The target was a DUF952 domain-containing protein from Alphaproteobacteria.

Target sequence: MNTAGLESRPGHYYYFYAMVCDFIYHLCQKETWKEALKTGEFSGSELDLKDGFIHFSTADQVAQTAESHLKGVEGLVLLKVPISLVTDSLKWEKSRDGKTFPHLYRTLKSIEVIDVTELQLSGNNRHVIPILDS

Starting minibinder sequence: NEEELAELGHELLELLRFTVDIISEPPSERQQRKHARAVKRLKRLKRRVAKIKPSSKRERRIVKKLRRALAVVAKLLKNIRREQRRQRRRQQ

Structure prediction before any mutation:
């Protein structure tokens, strides 16, 4: 029985800092992002629209997402979004792997994206994922 | 240092909330004045954080997190100015 971690709530202050410094990430085509800059809103990929939410990844999940769904795809950018800006519509839901992923149940405002990284492909046709802030 | 660091953390959260609220306002002189105030508050907070001489591993970690949050606010303020410019161009 392991309850020690859940009972520690000095974390109202620590939780506050974590929320400000915690990020989620989205992989998309560079051109899709450029269109969002023109309109001010990012509606997601075709899959996101079909599912009714925008799929995000934590720092630890980005590489697997790129490998599993986007291997070899050129022209990708990685959007960085602070969790604190999207808490109102963010749900953490299980995927088929049993792992929990962040899903955004609204459009993303372009101003909520604080960083955009162009992804490069390696000689193995895999995306080079930089060191990411958790 | 820990009381000052906690105060800085609180002020930074308030600045973040203030900055996010600017986003929901239509373009106006009021919005521009609020943006300018947020920029001044950010500069003041940056200077206060820069003066902290952390004396422990815990304090160094907190300062690192404060600096990351300051960078987030800076990026948001730049994004807000970009959005203000975009909206002006669409209205022309």
């Amino acid at each position: 029985m392991n309850t020690a971690g859940l009972e520690s709530r000095p974390g109202h202050y620590y939780y506050f800092y974590a929320m400000v410094c915690d990020f989620i990430y989205h992989l998309c085509q560079k051109e899709t992002w450029k269109e969002a800059l023109k309109t001010g809103e990012f509606s997601g990929s075709e899959l996101d629209l079909k599912d009714g939410f925008i799929h995000f990844s934590t720092a630890d999940q980005v590489a697997q997402t790129a490998e599993s769904h986007l291997k070899g795809v050129e022209g990708l950018v990685l959007l960085k979004v602070p969790i604190s800006l999207v808490t109102d519509s963010l749900k953490w839901e299980k995927s088929r792997d049993g792992k929990t992923f962040p899903h955004l149940y609204r459009t993303l405002k372009s101003i909520e994206v604080i960083d955009v990284t162009e992804l490069q492909l390696s000689g193995n046709n895999r995306h080079v994922i930089p060191i990411l802030d958790s | 240092n820990e009381e000052e660091l906690a105060e800085l953390g609180h002020e930074l959260l308030e600045l973040l909330r203030f900055t996010v609220d600017i986003i929901s306002e239509p373009p106006s002189e009021r919005q521009q004045r609020k943006h300018a105030r947020a920029v001044k508050r950010l500069k003041r907070l940056k200077r206060r954080v820069a003066k902290i001489k952390p004396s422990s591993k815990r304090e160094r970690r907190i300062v690192k997190k404060l600096r990351r949050a300051l960078a987030v606010v800076a990026k948001l303020l730049k994004n807000i100015r970009r959005e203000q410019r975009r909206q002006r161009r669409r209205q022309q």

Nothing here was measured; every structure and outcome is a prediction.

The L16I/L66M/V72Y variant's predicted grip on the target was far looser than the starting design's. The binder's L16 had rested on target V20, L66 on target Y17, and V72 on target F23 and I114. Tyrosine may have been too bulky to replace valine, but no reliable pose emerged to check that. The starting design remained the current lead.

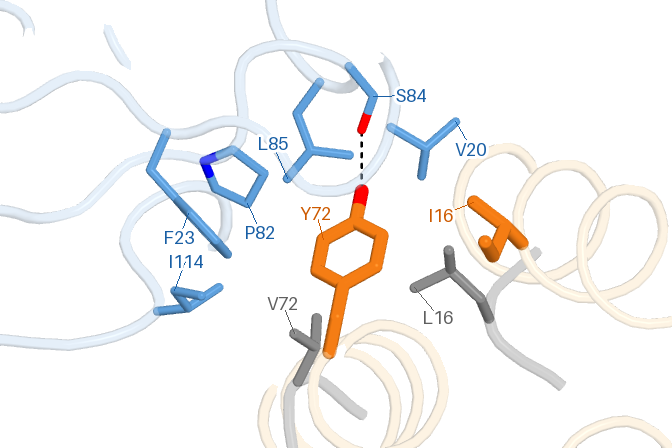
V72Y and L16I near target V20, F23 and I114, with old side chains gray, new ones orange and target residues blue. Dashes in these pictures mark polar contacts in a single prediction; a bond that most other predictions lack is treated as absent in the text.

The E83P variant was scored against the current lead, and its predicted binding was judged far worse. E83, in the binder's third helix, had leaned on target I111; with proline, the binder could not be placed with confidence. Proline lacks the backbone hydrogen that a helix relies on, so it probably distorted this stretch.

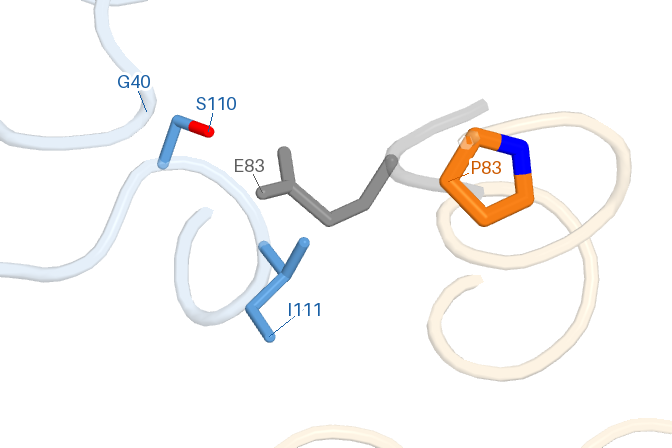
E83P laid onto the earlier pose, near target G40, S110 and I111.

When it came to L5W/A6Q/L76F, modelled binding got far worse. In the binder's first helix, Q6 reached target Y14, while W5 found no steady partner. In the third, L76 had touched target L85 and I114, but phenylalanine kept only L85. The pose shifted, perhaps to accommodate the larger side chains, and binder R86 lost target T39.

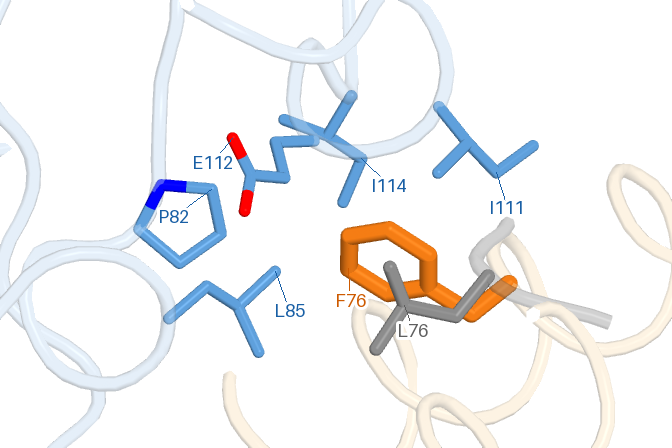
L76F among target P82, L85, I111 and I114.

Scoring L5I/L76V/E83K suggested much poorer binding. Binder position 5 still grazed target Y17, and K83 still lay against target I111. The shorter V76, however, hardly reached target L85 and I114, so it may have underfilled that hydrophobic patch. Binder V72 also traded target I114 for P82, and binder R86 let go of target T39.

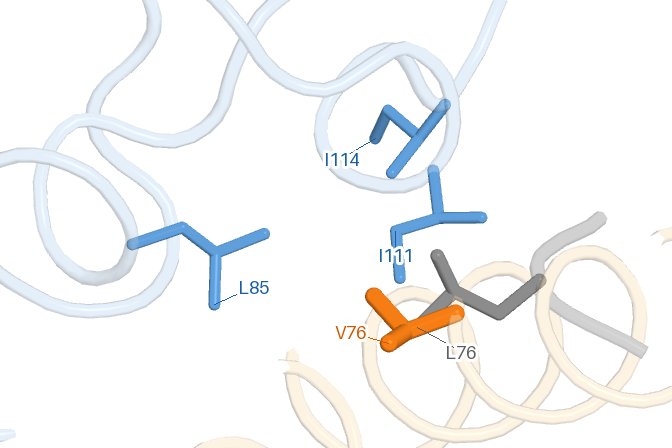
L76V beside target L85, I111 and I114.

L16V/K75P/R82Y was worth a look, because it was predicted to impair binding severely. Binder V16 kept target V20 and added F16, P75 still met target I114, and position 82 remained marginal, brushing only target L37. These contacts did not explain the loss; a proline within the third helix was the likeliest suspect.

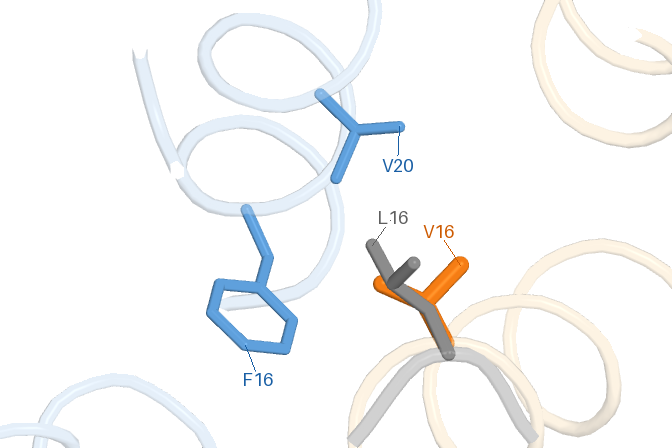
L16V near target F16 and V20, with the old binder laid onto the new pose.

Incorporating A6I/K75Y/N79I was expected to reduce affinity sharply, and it left no dependable pose. Binder A6 had lacked a steady partner, and K75 had lain on target I114. Binder N79 had hydrogen-bonded to the backbone of target I111 and V113. Isoleucine's side chain cannot make those bonds, which plausibly contributed.

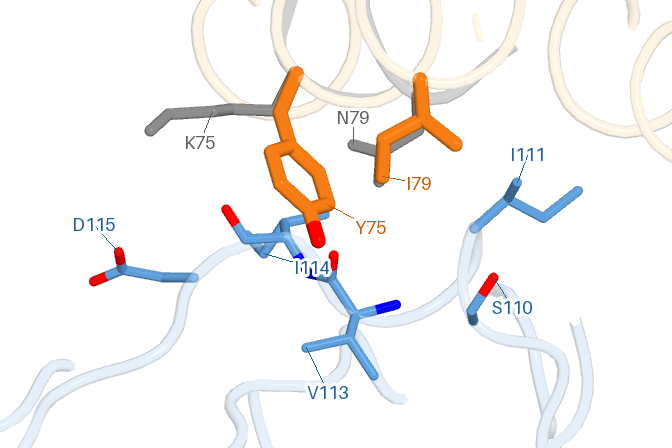
N79I and K75Y laid onto the earlier pose, near target I111, V113 and I114.

The L13I/V20I/K65H variant's predicted grip was tighter than before. In the binder's first helix, I13 kept target F16 and added M19, while I20 settled onto target L85, which valine had only skimmed. In the third, H65 retained lysine's contact with target Y17. Fuller hydrophobic packing may explain the gain, though no mutation was tested alone. All three were carried forward in the current lead.

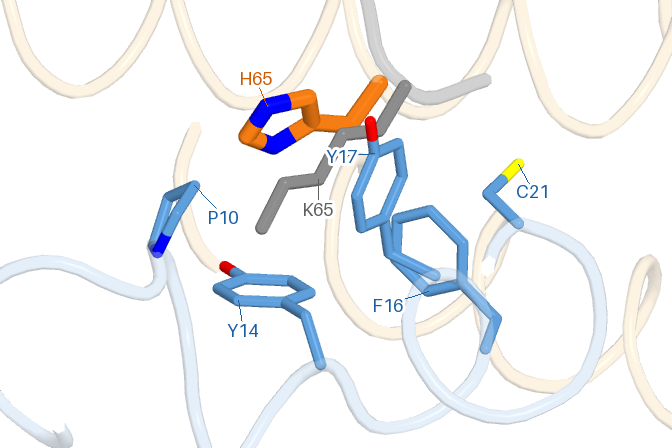
K65H near target Y14, F16 and Y17.

Scored against that lead, the L12G variant was judged better in predicted binding. Removing this first-helix leucine gave up most of its contact with target F16, but new contacts appeared nearby: binder A6 met target R9, and binder H10 and I13 met target H12. Glycine usually costs a helix some stability, yet here the lost bulk may have let the surfaces settle together. G12 joined the current lead.

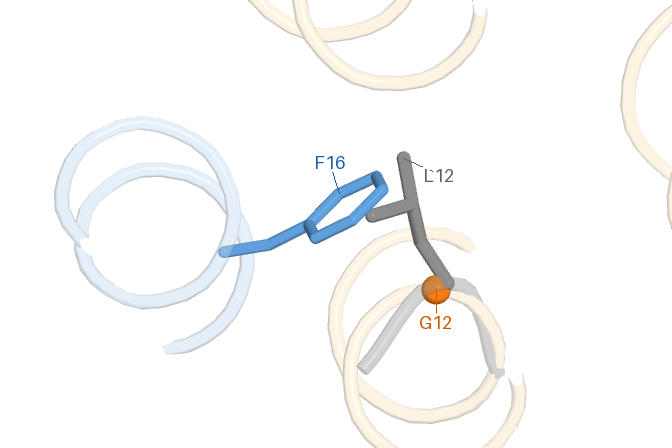
L12G beside target F16.

With A6F/G9N/A69D, computed binding got far worse. The pose moved, and binder position 6 lost target R9, although N9 gained a hydrogen bond to the backbone of target Y14. Binder A69 had sat against target F16, whereas aspartate only brushed target A18, V20 and C21. A charge was probably unwelcome on this hydrophobic surface. Binder H10 and I13 also parted from target H12.

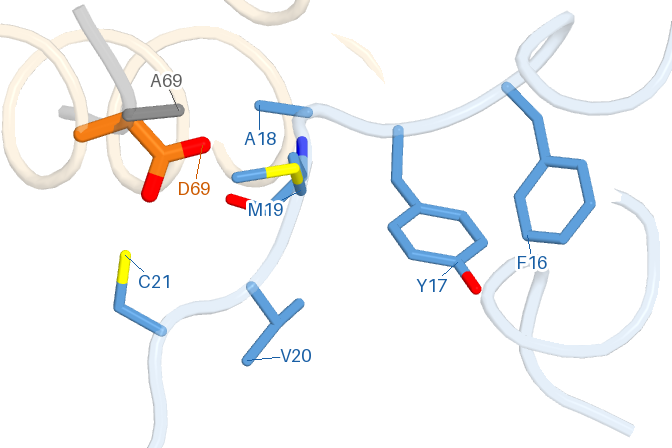
A69D among target F16, A18, V20 and C21.

Scoring G9A/I23E/R58Y pointed to much poorer predicted binding, with no trustworthy pose. Binder G9 had lightly touched target H12, Y13 and F16, and R58 had grazed target Y13. Binder I23 had nestled against target I111, so glutamate may have spoiled a hydrophobic pairing, though the other mutations could have shared the blame.

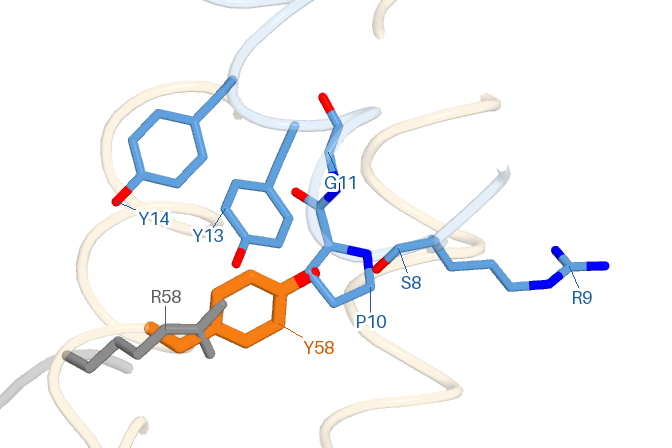
R58Y laid onto the earlier pose, near target R9, Y13 and Y14.

H10Q/R17V/V72F deserved a look, because it greatly impaired modelled binding. Binder Q10 kept target H12, and position 17 had no steady contact either way. Binder V72 had touched target V20 and F23; phenylalanine kept V20 but swapped F23 for P82 and I114, while binder L76 lost target L85. As with the earlier tyrosine, a ring at 72 may have crowded its neighbours.

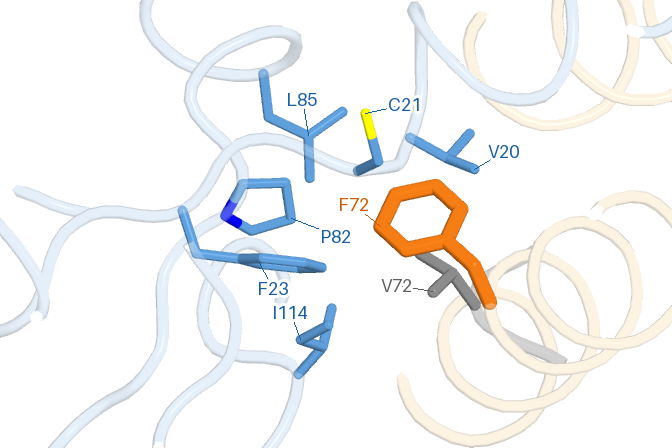
V72F among target V20, F23, P82 and I114.

Incorporating A6E/L16F/H65W was predicted to boost affinity. Where binder A6 had touched target R9, E6 lay against target G11 and H12, hydrogen-bonding to both the backbone and side chain of H12. The binder's new F16 kept target M19 and V20 and extended to S84 and L85. Binder W65 spread from target Y17 to Y13 and Y14 as well, a tyrosine cluster that should suit a broad aromatic ring. Elsewhere, binder E2 gained a hydrogen bond to target Y13. Any of the mutations could have helped, and all three entered the current lead.

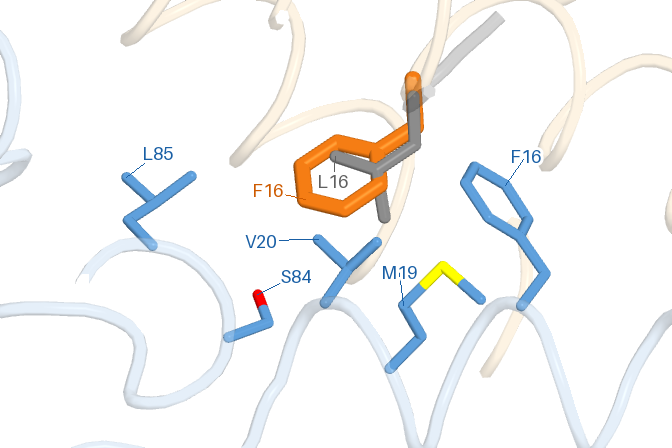
L16F near target M19, V20, S84 and L85.

The V72Q/K75R/R86Q variant's computed grip was far looser. Binder R75 gained a salt bridge to target D115 and a hydrogen bond to the backbone of target I114. However, the shorter Q86 lost arginine's bonds to the backbone of target K38 and T39, and Q72 put a polar group against target V20 and F23. Those costs, with lost bonds from binder E2 and R82, may have outweighed the gains.

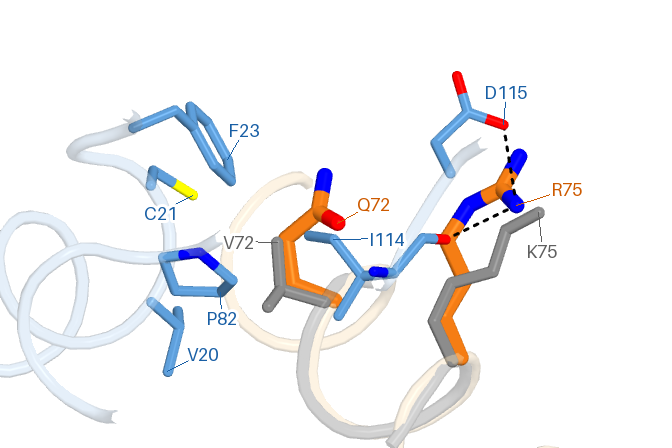
V72Q and K75R near target V20, F23, I114 and D115.

The E2D variant was compared with the current lead, and its predicted binding was judged about equivalent. Near the start of the binder's first helix, the shorter aspartate lost glutamate's hydrogen bond to target Y13, suggesting that this bond mattered little. The current lead kept E2.

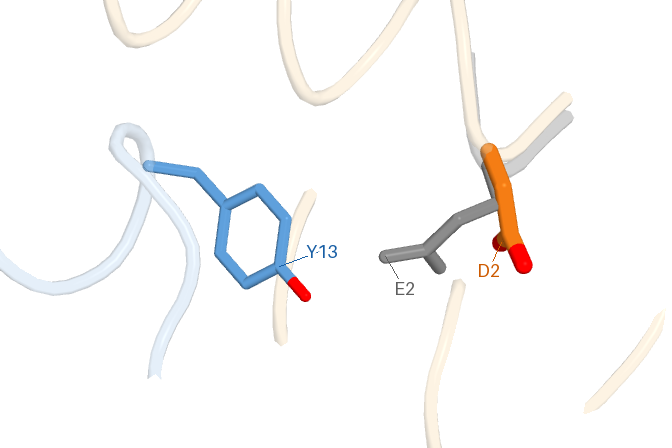
E2D beside target Y13.

When it came to E6A/G12L/L76R, predicted binding got far worse, and no convincing pose remained. The mutations removed the binder side chain that had bonded to target H12, restored bulk beside target F16, and put a charge where leucine had met target L85 and I114. Each was a plausible liability.

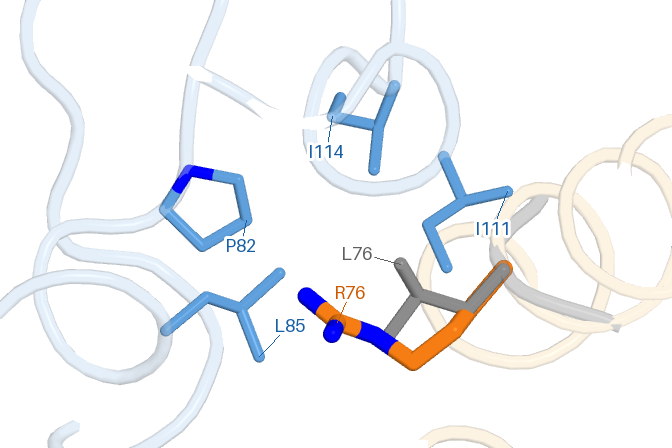
L76R laid onto the earlier pose, near target L85, I111 and I114.

Scoring R68G/L70R/I80T suggested much weaker binding. In the binder's third helix, G68 gave up arginine's contact with target Y17 and its salt bridge to target D133. Binder R70 lost leucine's hold on target F16, and T80 lost a faint touch on target I111. The pose shifted, and binder E6 lost its bond to the backbone of target H12. Removing a charge pair and a hydrophobic contact together probably unsettled the interface.

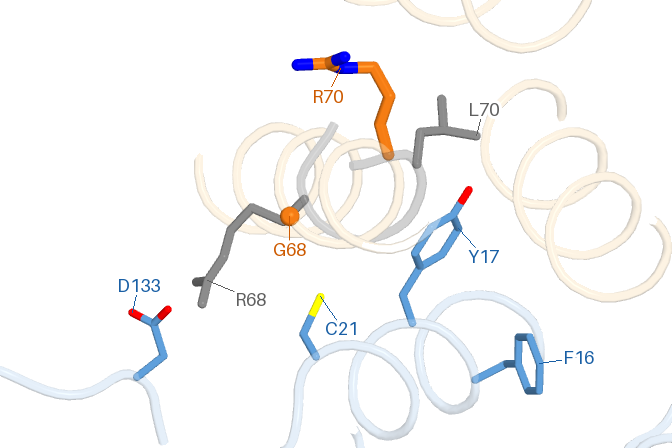
R68G and L70R near target F16, Y17, C21 and D133.

The best design overall carried A6E/L12G/L13I/L16F/V20I/K65W. It was predicted to bind far better than the starting design, with a confidently modelled interface.

Final sequence: NEEELEELGHEGIELFRFTIDIISEPPSERQQRKHARAVKRLKRLKRRVAKIKPSSKRERRIVKWLRRALAVVAKLLKNIRREQRRQRRRQQ

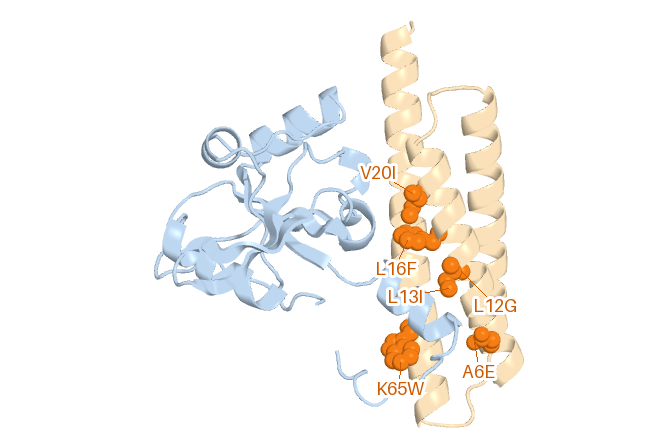
The final complex, with the target pale blue, the binder pale orange and side chains changed from the start as orange spheres.

For this target, the predictions favored a largely hydrophobic face built from the binder's first and third helices. On the first, that meant I13, F16, I20 and I23 covering target F16, M19, V20, L85 and I111, with E6 bonding to target H12. Glycine was preferred to leucine at binder position 12, the only gain traced to a single mutation. On the third helix, the favored design placed a broad aromatic at 65 against the target's tyrosines, small A69 and nonpolar L66 and L70 against target F16, and modest aliphatic side chains at 72 and 76 against target F23, L85 and I114.

Polar anchors completed that face: binder R68 paired with target D133, while binder N79 and R86 bonded to the target's backbone. The predictions disfavored proline in the third helix and, with less certainty because the mutations came in groups, charges at binder positions 23, 69, 70 and 76, aromatic or polar residues at 72, resizing L76, and removing those anchors.